# An antibody Fv against a Sulfuricurvum thioredoxin family protein

The surface covered by this antibody Fv belongs to a thioredoxin family protein from Sulfuricurvum sp. It combines a helical patch, an exposed loop bearing a phenylalanine, and a strand that runs through a further loop into a lysine-bearing helix. Structures and outcomes are all computed, so every effect on binding is a prediction.

Target sequence: MFKYFVGLVCGVSLFAANIEVTSYDNVKKAIKNSSKYSVVVLGNDPCPFCKITMESVKKLDQKYNEKAQFFYINLDFNEEARSDYSVFATPNVLFFSADGKLLEQKIGGLNEIGFAKKIDSFGSK

Starting Fv: VH: QVQLQQSGAELVKPGASVKISCKASGVTFTDYIYNWVKQRPGKGLEWIGQINPRYDKTNYNGKFKGKATLTADKSSSTAYMQLSSLSSEDSAVYFCARNLWKGSPHGMAYWGQGTSVTVSS VL: DIQMTQTTSSLSASLGDRVTISCRASQDIDDNLNWYQQKPDGTVKLLIYYASRLQSGVPSRFSGSGSGTDYSLTISNLEQEDIATYFCQQDYNGKGTFGGGTKLEIK

The two are predicted to dock like this:
Amino acid sequence: MFKYFVGLVCGVSLFAANIEVTSYDNVKKAIKNSSKYSVVVLGNDPCPFCKITMESVKKLDQKYNEKAQFFYINLDFNEEARSDYSVFATPNVLFFSADGKLLEQKIGGLNEIGFAKKIDSFGSK
Amino acid sequence: QVQLQQSGAELVKPGASVKISCKASGVTFTDYIYNWVKQRPGKGLEWIGQINPRYDKTNYNGKFKGKATLTADKSSSTAYMQLSSLSSEDSAVYFCARNLWKGSPHGMAYWGQGTSVTVSS
Amino acid sequence: DIQMTQTTSSLSASLGDRVTISCRASQDIDDNLNWYQQKPDGTVKLLIYYASRLQSGVPSRFSGSGSGTDYSLTISNLEQEDIATYFCQQDYNGKGTFGGGTKLEIK
């Protein structure tokens, strides 16, 4: 009975990409220990655009979990991250290669199409 | 009530500098990002840059690097813009505007009344 | 740099009309698009942020739509106070670029 998952208002997908709310220290460990790309959303509270950005990740097709791992860091509790990336405004989105190199830091959020385009592009060059 | 009160009109000579102010009230000044916007007579809006007073950091439109300098005084809750080496092209109304949410890069929700700068020939 | 184009610089409509103002970005801006109203006295007001989200205190006859490179502002049931110039602005790359504006007049 798919109606038990029908909370998916605009789609029939039963699964979507996961984003882990965690600490900067955990993200650093996860990036070091992974063979995937990493997508890190830097936000705070209150932050409506951070919520929109997190919702956009959750709308991504589950297949993107195979290529990338997704994290959210609340900068109110992770000052080192705010300092390390010179965060001017929230959200910021960081994109890391599989070997932990920062590929891009975007000021502001992305929608699901924007996330998909970024992730799709990383293997082509 | 959030209010941005700008300094009065300026009449200045070519080659001089001018500093205009934007005093914020009804808000914790350091919680928000402040922008400056240029409008020449009969023309559109042109974004100059922004300052985050909390971190004393600026972000400029490249066209205005060297022309505009943005600063803030936390103790007076006032943002400033200095325009240097003035020419007739700098004659405009200049607005300050505060972004919508704390720390957010999106949307200029609250606008000052504008400051007219006239560079006399 | 991202260029923002409002191809209609001036537009005339009647009270009660439905009006649509277009804005195009030179690249995909991922809904990072705001709409502003500038009244004839020079006062400026945010109407729409993040392409479609209505700012607090803005009448519901204003709406925003679009995605990617193409965005629109719609004013339903046009009123006298809607005489203004309307600007789009992208903030995708942190630079806040405005479109050229569309001046709306009521016949």

Antibody residues carry H: or L: for the heavy or light chain and are numbered sequentially along each; target residues have no prefix. In the starting model, CDR-H2 gathers around Phe88, CDR-H3 and CDR-L2 meet at Phe49, and CDR-L1 and CDR-L3 lie along the stretch from Lys106 to Lys117. Each variant is compared with its parent, the best design up to that point.

## The heavy chain over Phe49 and Phe88

H:S104E alters a CDR-H3 serine that only grazes Phe49, Ala89 and Thr90. Predicted affinity shows no real departure from the parent, which is retained. The glutamate packs against Cys47 and Phe49 and hydrogen-bonds to the Phe49 backbone, while L:Asn93 gains a bond to the Ile107 backbone. The cost of stripping water from a carboxylate may cancel these gains.

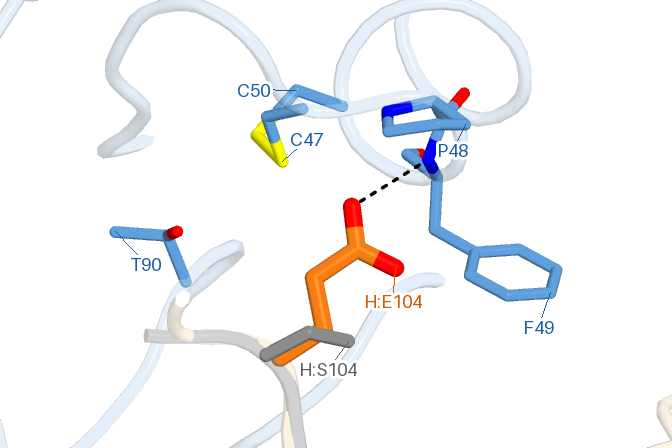
H:S104E beside Cys47, Pro48, Phe49, Cys50 and Thr90, with the old side chain gray, the new one orange and target residues blue. Each close-up shows one of several predicted models, with close polar atoms joined by dashes; the description keeps to bonds found in a majority of the models.

H:T58S removes a methyl group from a CDR-H2 residue at the fringe of Phe88. It appears to have no effect on predicted binding, and the parent stands. Serine is just as marginal a contact, which suggests that the methyl contributes little.

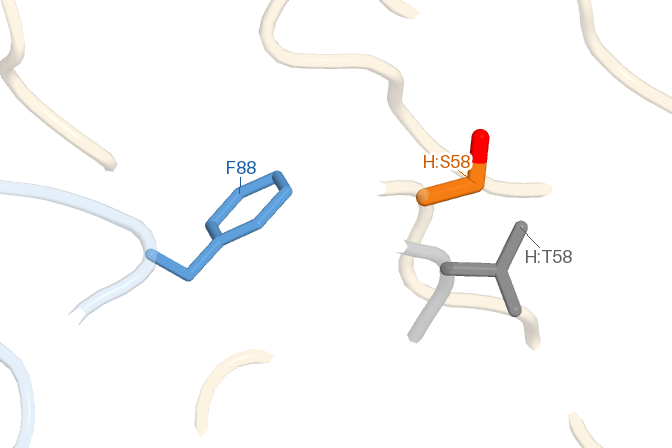
H:T58S near target Phe88.

H:K57L replaces the neighboring lysine, which packs against Phe88. The call on modelled binding is favorable, and this variant becomes the parent. Leucine meets the same ring. It probably suits the site because it offers a branched hydrocarbon surface without bringing a charge next to a nonpolar group.

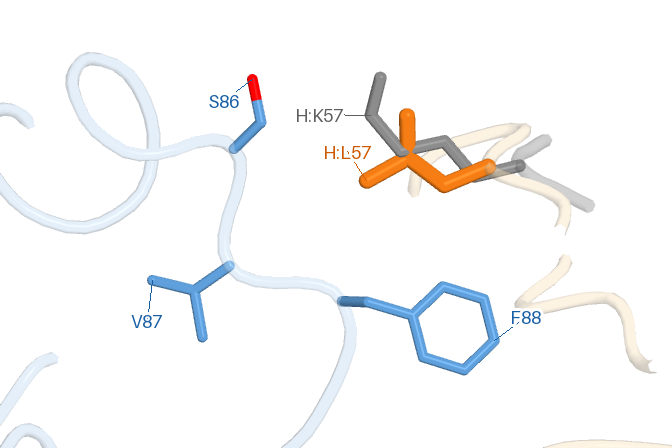
H:K57L with target Ser86, Val87 and Phe88.

H:N52G deletes a CDR-H2 side chain that both packs on Phe88 and hydrogen-bonds to its backbone. Predicted affinity declines, so the asparagine stays. Glycine makes no persistent contact with the target, and L:Tyr92 also loses Leu110. The missing asparagine interactions are the likely cause, perhaps compounded by a more flexible loop.

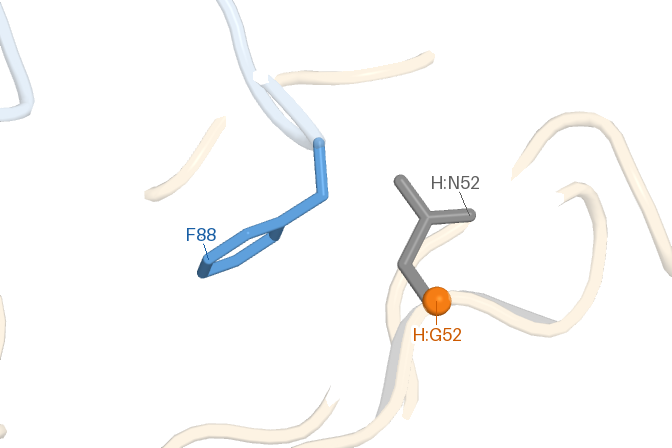
H:N52G next to target Phe88.

H:H106N changes a CDR-H3 histidine that rests against Phe49. It appears to impair modelled binding and is set aside. Asparagine still reaches Phe49, but H:Pro105 loses a contact it makes with Ile107 in the parent. A small amide may be a poorer partner for the phenyl ring than the aromatic imidazole.

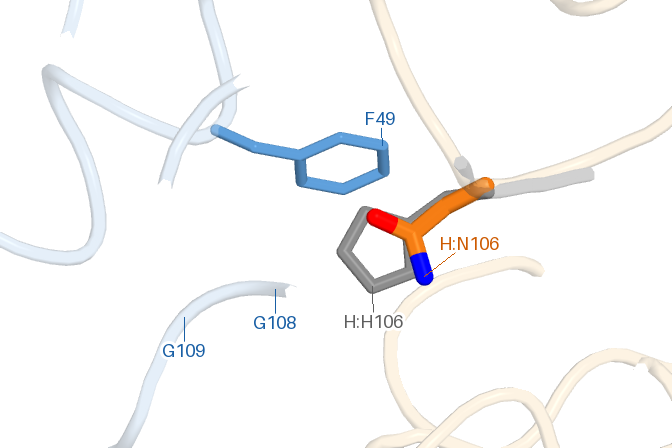
H:H106N with target Phe49, Gly108 and Gly109.

H:P105T replaces that proline, which lies against Ala89 and Ile107. The computed effect on binding is favorable, and the mutation joins H:K57L in the parent. Threonine packs on Phe88 instead. Removing the proline ring may let the loop settle toward this side chain, although the contacts alone cannot separate backbone freedom from better packing.

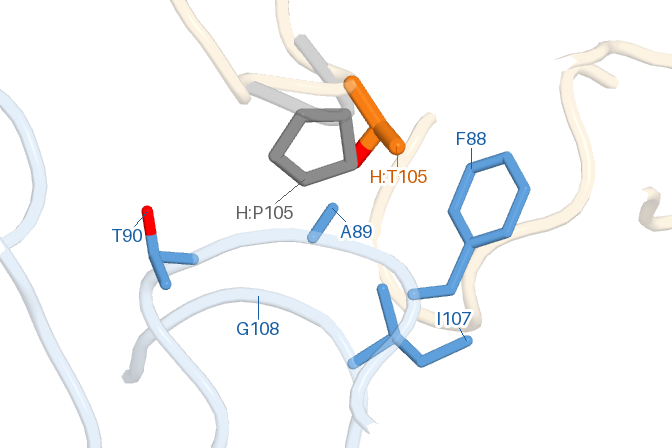
H:P105T among target Phe88, Ala89, Thr90, Ile107 and Gly108.

## The light chain along Ile107 to Gly114

L:G94D adds a side chain to a CDR-L3 glycine that just brushes Ile107. Affinity is predicted to fall below that of the parent, which keeps its glycine. The aspartate packs on Ile107, and H:Thr105 leaves Phe88 for Ala89 and Thr90, forming a backbone hydrogen bond with the latter. A carboxylate is a poor match for isoleucine, and the shift in CDR-H3 may add to the cost.

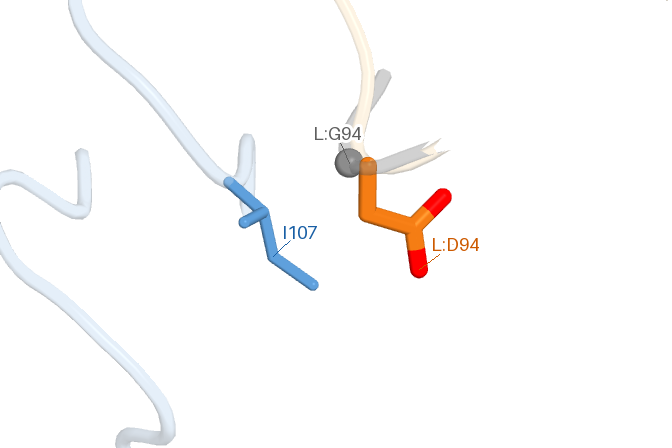
L:G94D beside target Ile107.

L:D30H exchanges a CDR-L1 aspartate that lies against Leu110 and Asn111. It appears to impair predicted binding severely and is not kept. Histidine retains those contacts and reaches Gly114, while H:Thr105 again trades Phe88 for Ala89 and a backbone bond to Thr90. The ring may be too bulky here, displacing the Fv even as it touches more of the target.

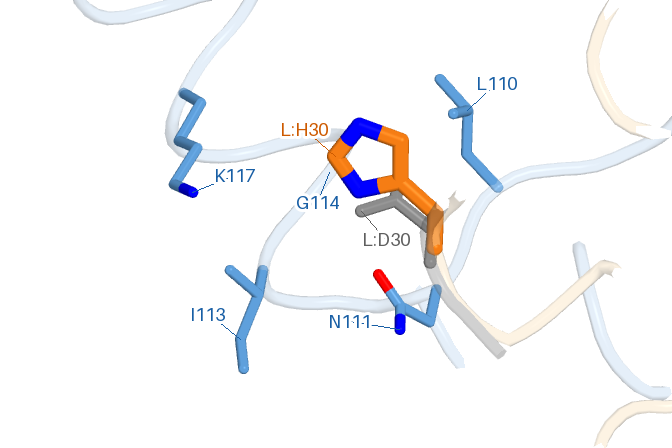
L:D30H with target Leu110, Asn111, Ile113, Gly114 and Lys117.

L:D30N gives the same aspartate an uncharged replacement of similar shape. The call on predicted binding is neutral, leaving the parent unchanged. Asparagine packs on Asn111 and hydrogen-bonds to the backbone at Asn111 and Gly114, though it no longer packs on Leu110. Compact size thus seems to matter more at this position than negative charge.

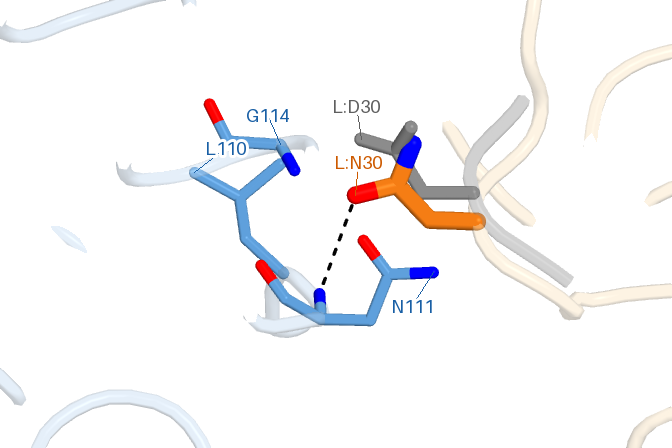
L:D30N with target Leu110, Asn111 and Gly114.

## Heavy-chain packing on the target's phenylalanines

H:Q50M substitutes a CDR-H2 glutamine that packs against Phe88. Computed affinity stays about level with the parent, and glutamine is retained. Methionine makes the same contact. Side chains of similar length seem to serve equally here, so added hydrophobicity does not pay everywhere around this ring.

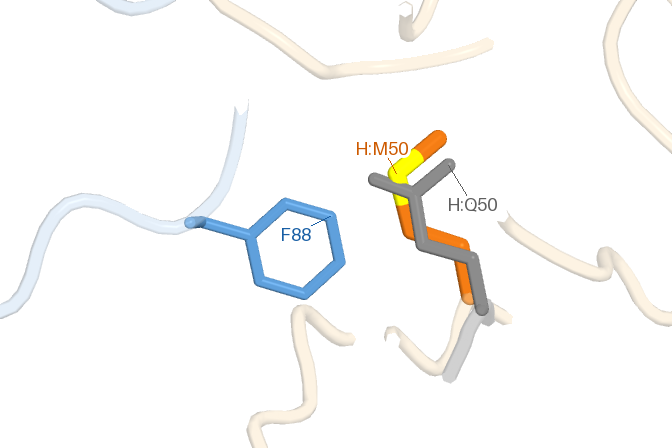
H:Q50M against target Phe88.

H:W101F shrinks the CDR-H3 aromatic residue that covers Pro48 and Phe49. It appears to improve predicted binding and is carried into the parent alongside H:K57L/P105T. Phenylalanine keeps the same partners, so the contacts do not explain the gain. The smaller ring may simply fit this nonpolar patch more comfortably.

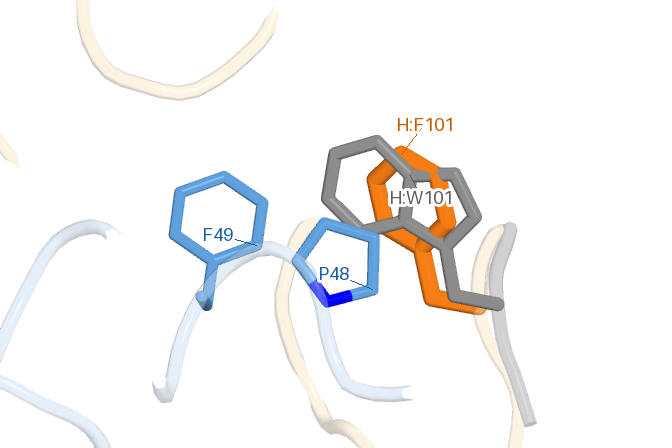
H:W101F over target Pro48 and Phe49.

## Around Asn111 and Phe49

L:D30H is now tested in this updated parent, where the aspartate packs only on Asn111. The call on modelled binding is strongly unfavorable, and the aspartate remains. Histidine contacts Leu110, Asn111, Ile113 and Gly114 and hydrogen-bonds to Asn111. However, H:Thr105 slips from Phe88 to Ala89, and L:Asn93 loses its bond to the Ile107 backbone. The recurrence supports the inference that a ring here disturbs the wider interface.

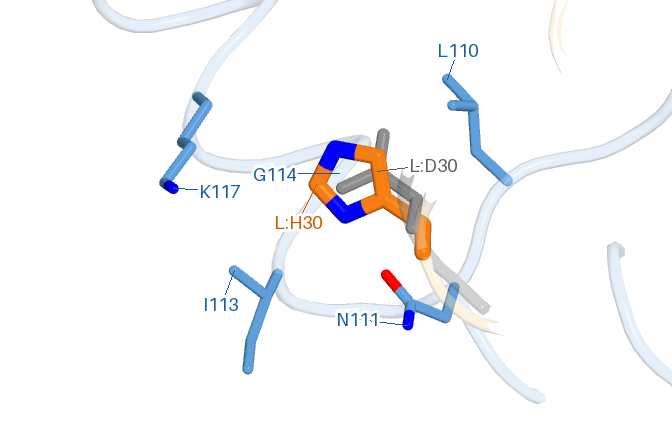
L:D30H in the updated parent, near target Leu110, Asn111, Ile113, Gly114 and Lys117.

H:S104W puts a large ring in place of the serine that skims Phe49, Ala89 and Thr90. Predicted affinity drops steeply, so the parent stands. Tryptophan packs on Phe49, Ala89 and Gly108 and forms a backbone bond with Thr90, while L:Tyr50 and L:Tyr92 gain hydrogen bonds to the Asn111 backbone and Lys118, respectively. Yet H:Phe101 loses Phe49, H:Thr105 loses Phe88, and L:Tyr92 loses Leu110. A site that tolerates flexible glutamate apparently cannot take a rigid indole without prying apart established packing.

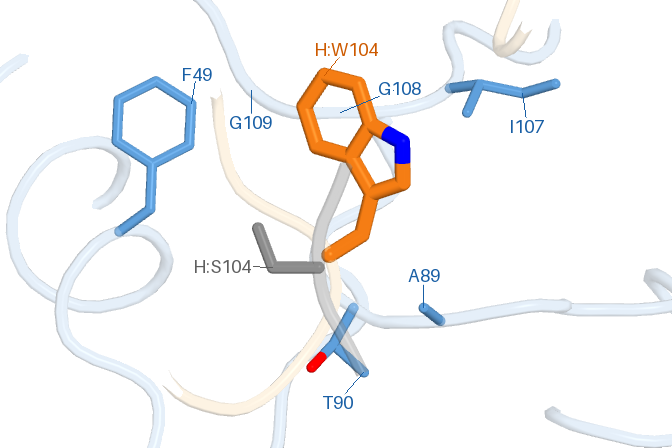
H:S104W among target Phe49, Ala89, Thr90, Ile107, Gly108 and Gly109.

L:Y50R replaces the CDR-L2 tyrosine that spans Phe49 and Ile52. It appears to weaken predicted binding greatly and is discarded. Arginine touches Phe49 but not Ile52. Elsewhere, H:Thr105 parts from Phe88, L:Tyr92 from Leu110, and L:Asn93 from the Ile107 backbone. A flexible, charged side chain probably cannot replace the broad aromatic face that seats the light chain on this hydrophobic patch.

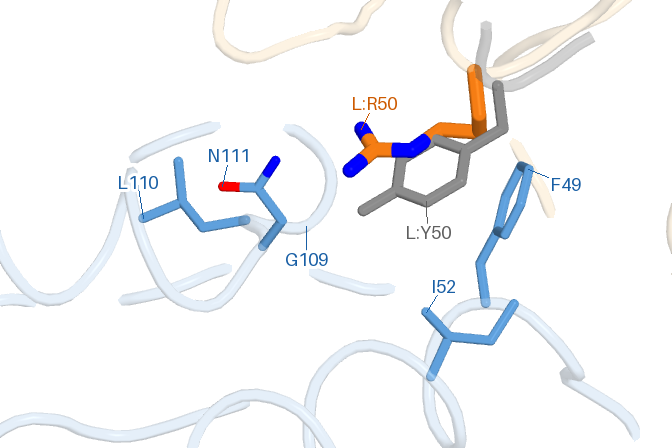
L:Y50R with target Phe49, Ile52, Gly109, Leu110 and Asn111.

## CDR-H2 from Arg82 to Phe88

H:Y55S trims away a ring that leans on Arg82. The predicted effect on binding is neutral, and the parent keeps its tyrosine. Serine has no lasting target contact; H:Leu57 picks up Ser86, and H:Arg54 comes near the like-charged Arg82. The tyrosine contact seems dispensable, though these other shifts may mask its contribution.

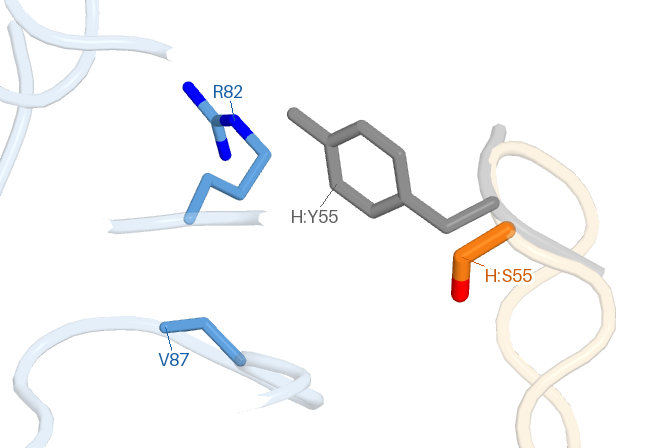
H:Y55S near target Arg82 and Val87.

H:N52A returns to the asparagine that holds Phe88 through packing and a backbone hydrogen bond. Modelled affinity declines from the parent, and the mutation is not adopted. Alanine preserves packing on Phe88 but cannot make the side-chain hydrogen bond, and L:Asn93 also loses its bond to Ile107. Since both alanine and glycine fall short, the amide's bond to the target backbone is probably what matters.

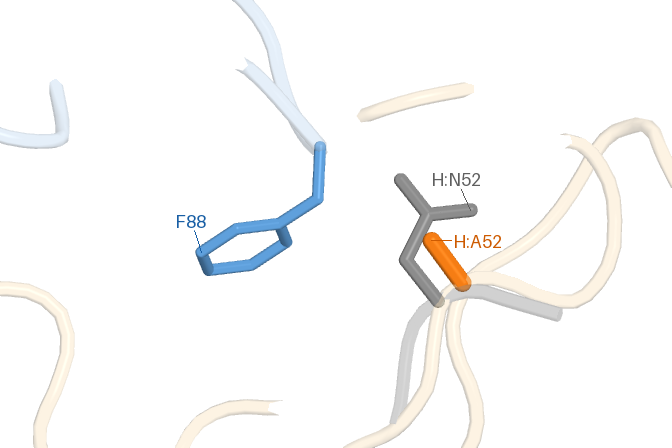
H:N52A beside target Phe88.

## The assembled interface

The best design overall carries H:K57L/W101F/P105T, with the light chain unchanged. It is predicted to bind far better than the starting Fv, and its interface is modelled with confidence.

Final Fv: VH: QVQLQQSGAELVKPGASVKISCKASGVTFTDYIYNWVKQRPGKGLEWIGQINPRYDLTNYNGKFKGKATLTADKSSSTAYMQLSSLSSEDSAVYFCARNLFKGSTHGMAYWGQGTSVTVSS VL: DIQMTQTTSSLSASLGDRVTISCRASQDIDDNLNWYQQKPDGTVKLLIYYASRLQSGVPSRFSGSGSGTDYSLTISNLEQEDIATYFCQQDYNGKGTFGGGTKLEIK

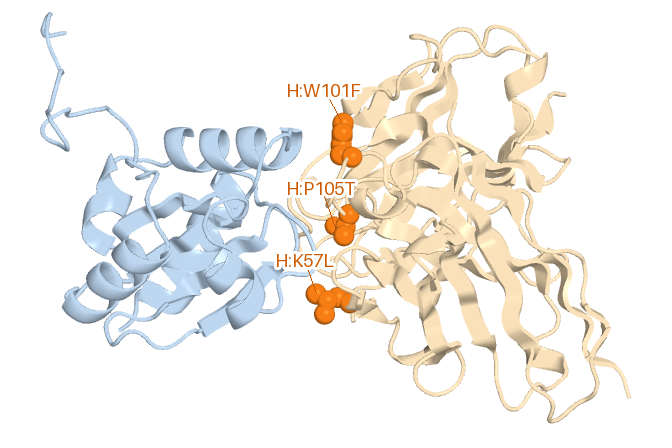
The whole final complex, with the target pale blue, the binder pale orange and the side chains that differ from the start shown as orange spheres.

## What the target asks of a binder

The predictions favor a close fit around the target's Phe88 and Phe49. At Phe88, they prefer leucine to lysine at H:57 and threonine to proline at H:105, with H:Asn52 kept for its hydrogen bond to the backbone. H:Ile33, H:Gln50 and H:Asn59 complete this surround, and H:Gly103 pairs with the Thr90 backbone. Methionine at H:50 and serine at H:55 or H:58 are tolerated without predicted gain.

On the patch formed by Pro48, Phe49 and Ile52, the models favor aromatic partners of moderate size: H:Phe101, H:His106 and L:Tyr50. Near Asn111, they favor a compact polar residue at L:30, either aspartate or asparagine. The final model also holds Lys106, Ile107 and Leu110 through L:Tyr92 and L:Asn93, and has a salt bridge from L:Asp28 to Lys117, though these binder positions were not varied.

The changes to avoid, by these predictions, are rings at L:30 or H:104, charges at L:50 or L:94 where they face hydrophobic residues, and loss of the H:52 amide or the H:106 ring. Several variants add contacts and still fare worse, so a new contact should be weighed against the packing it displaces across the whole interface.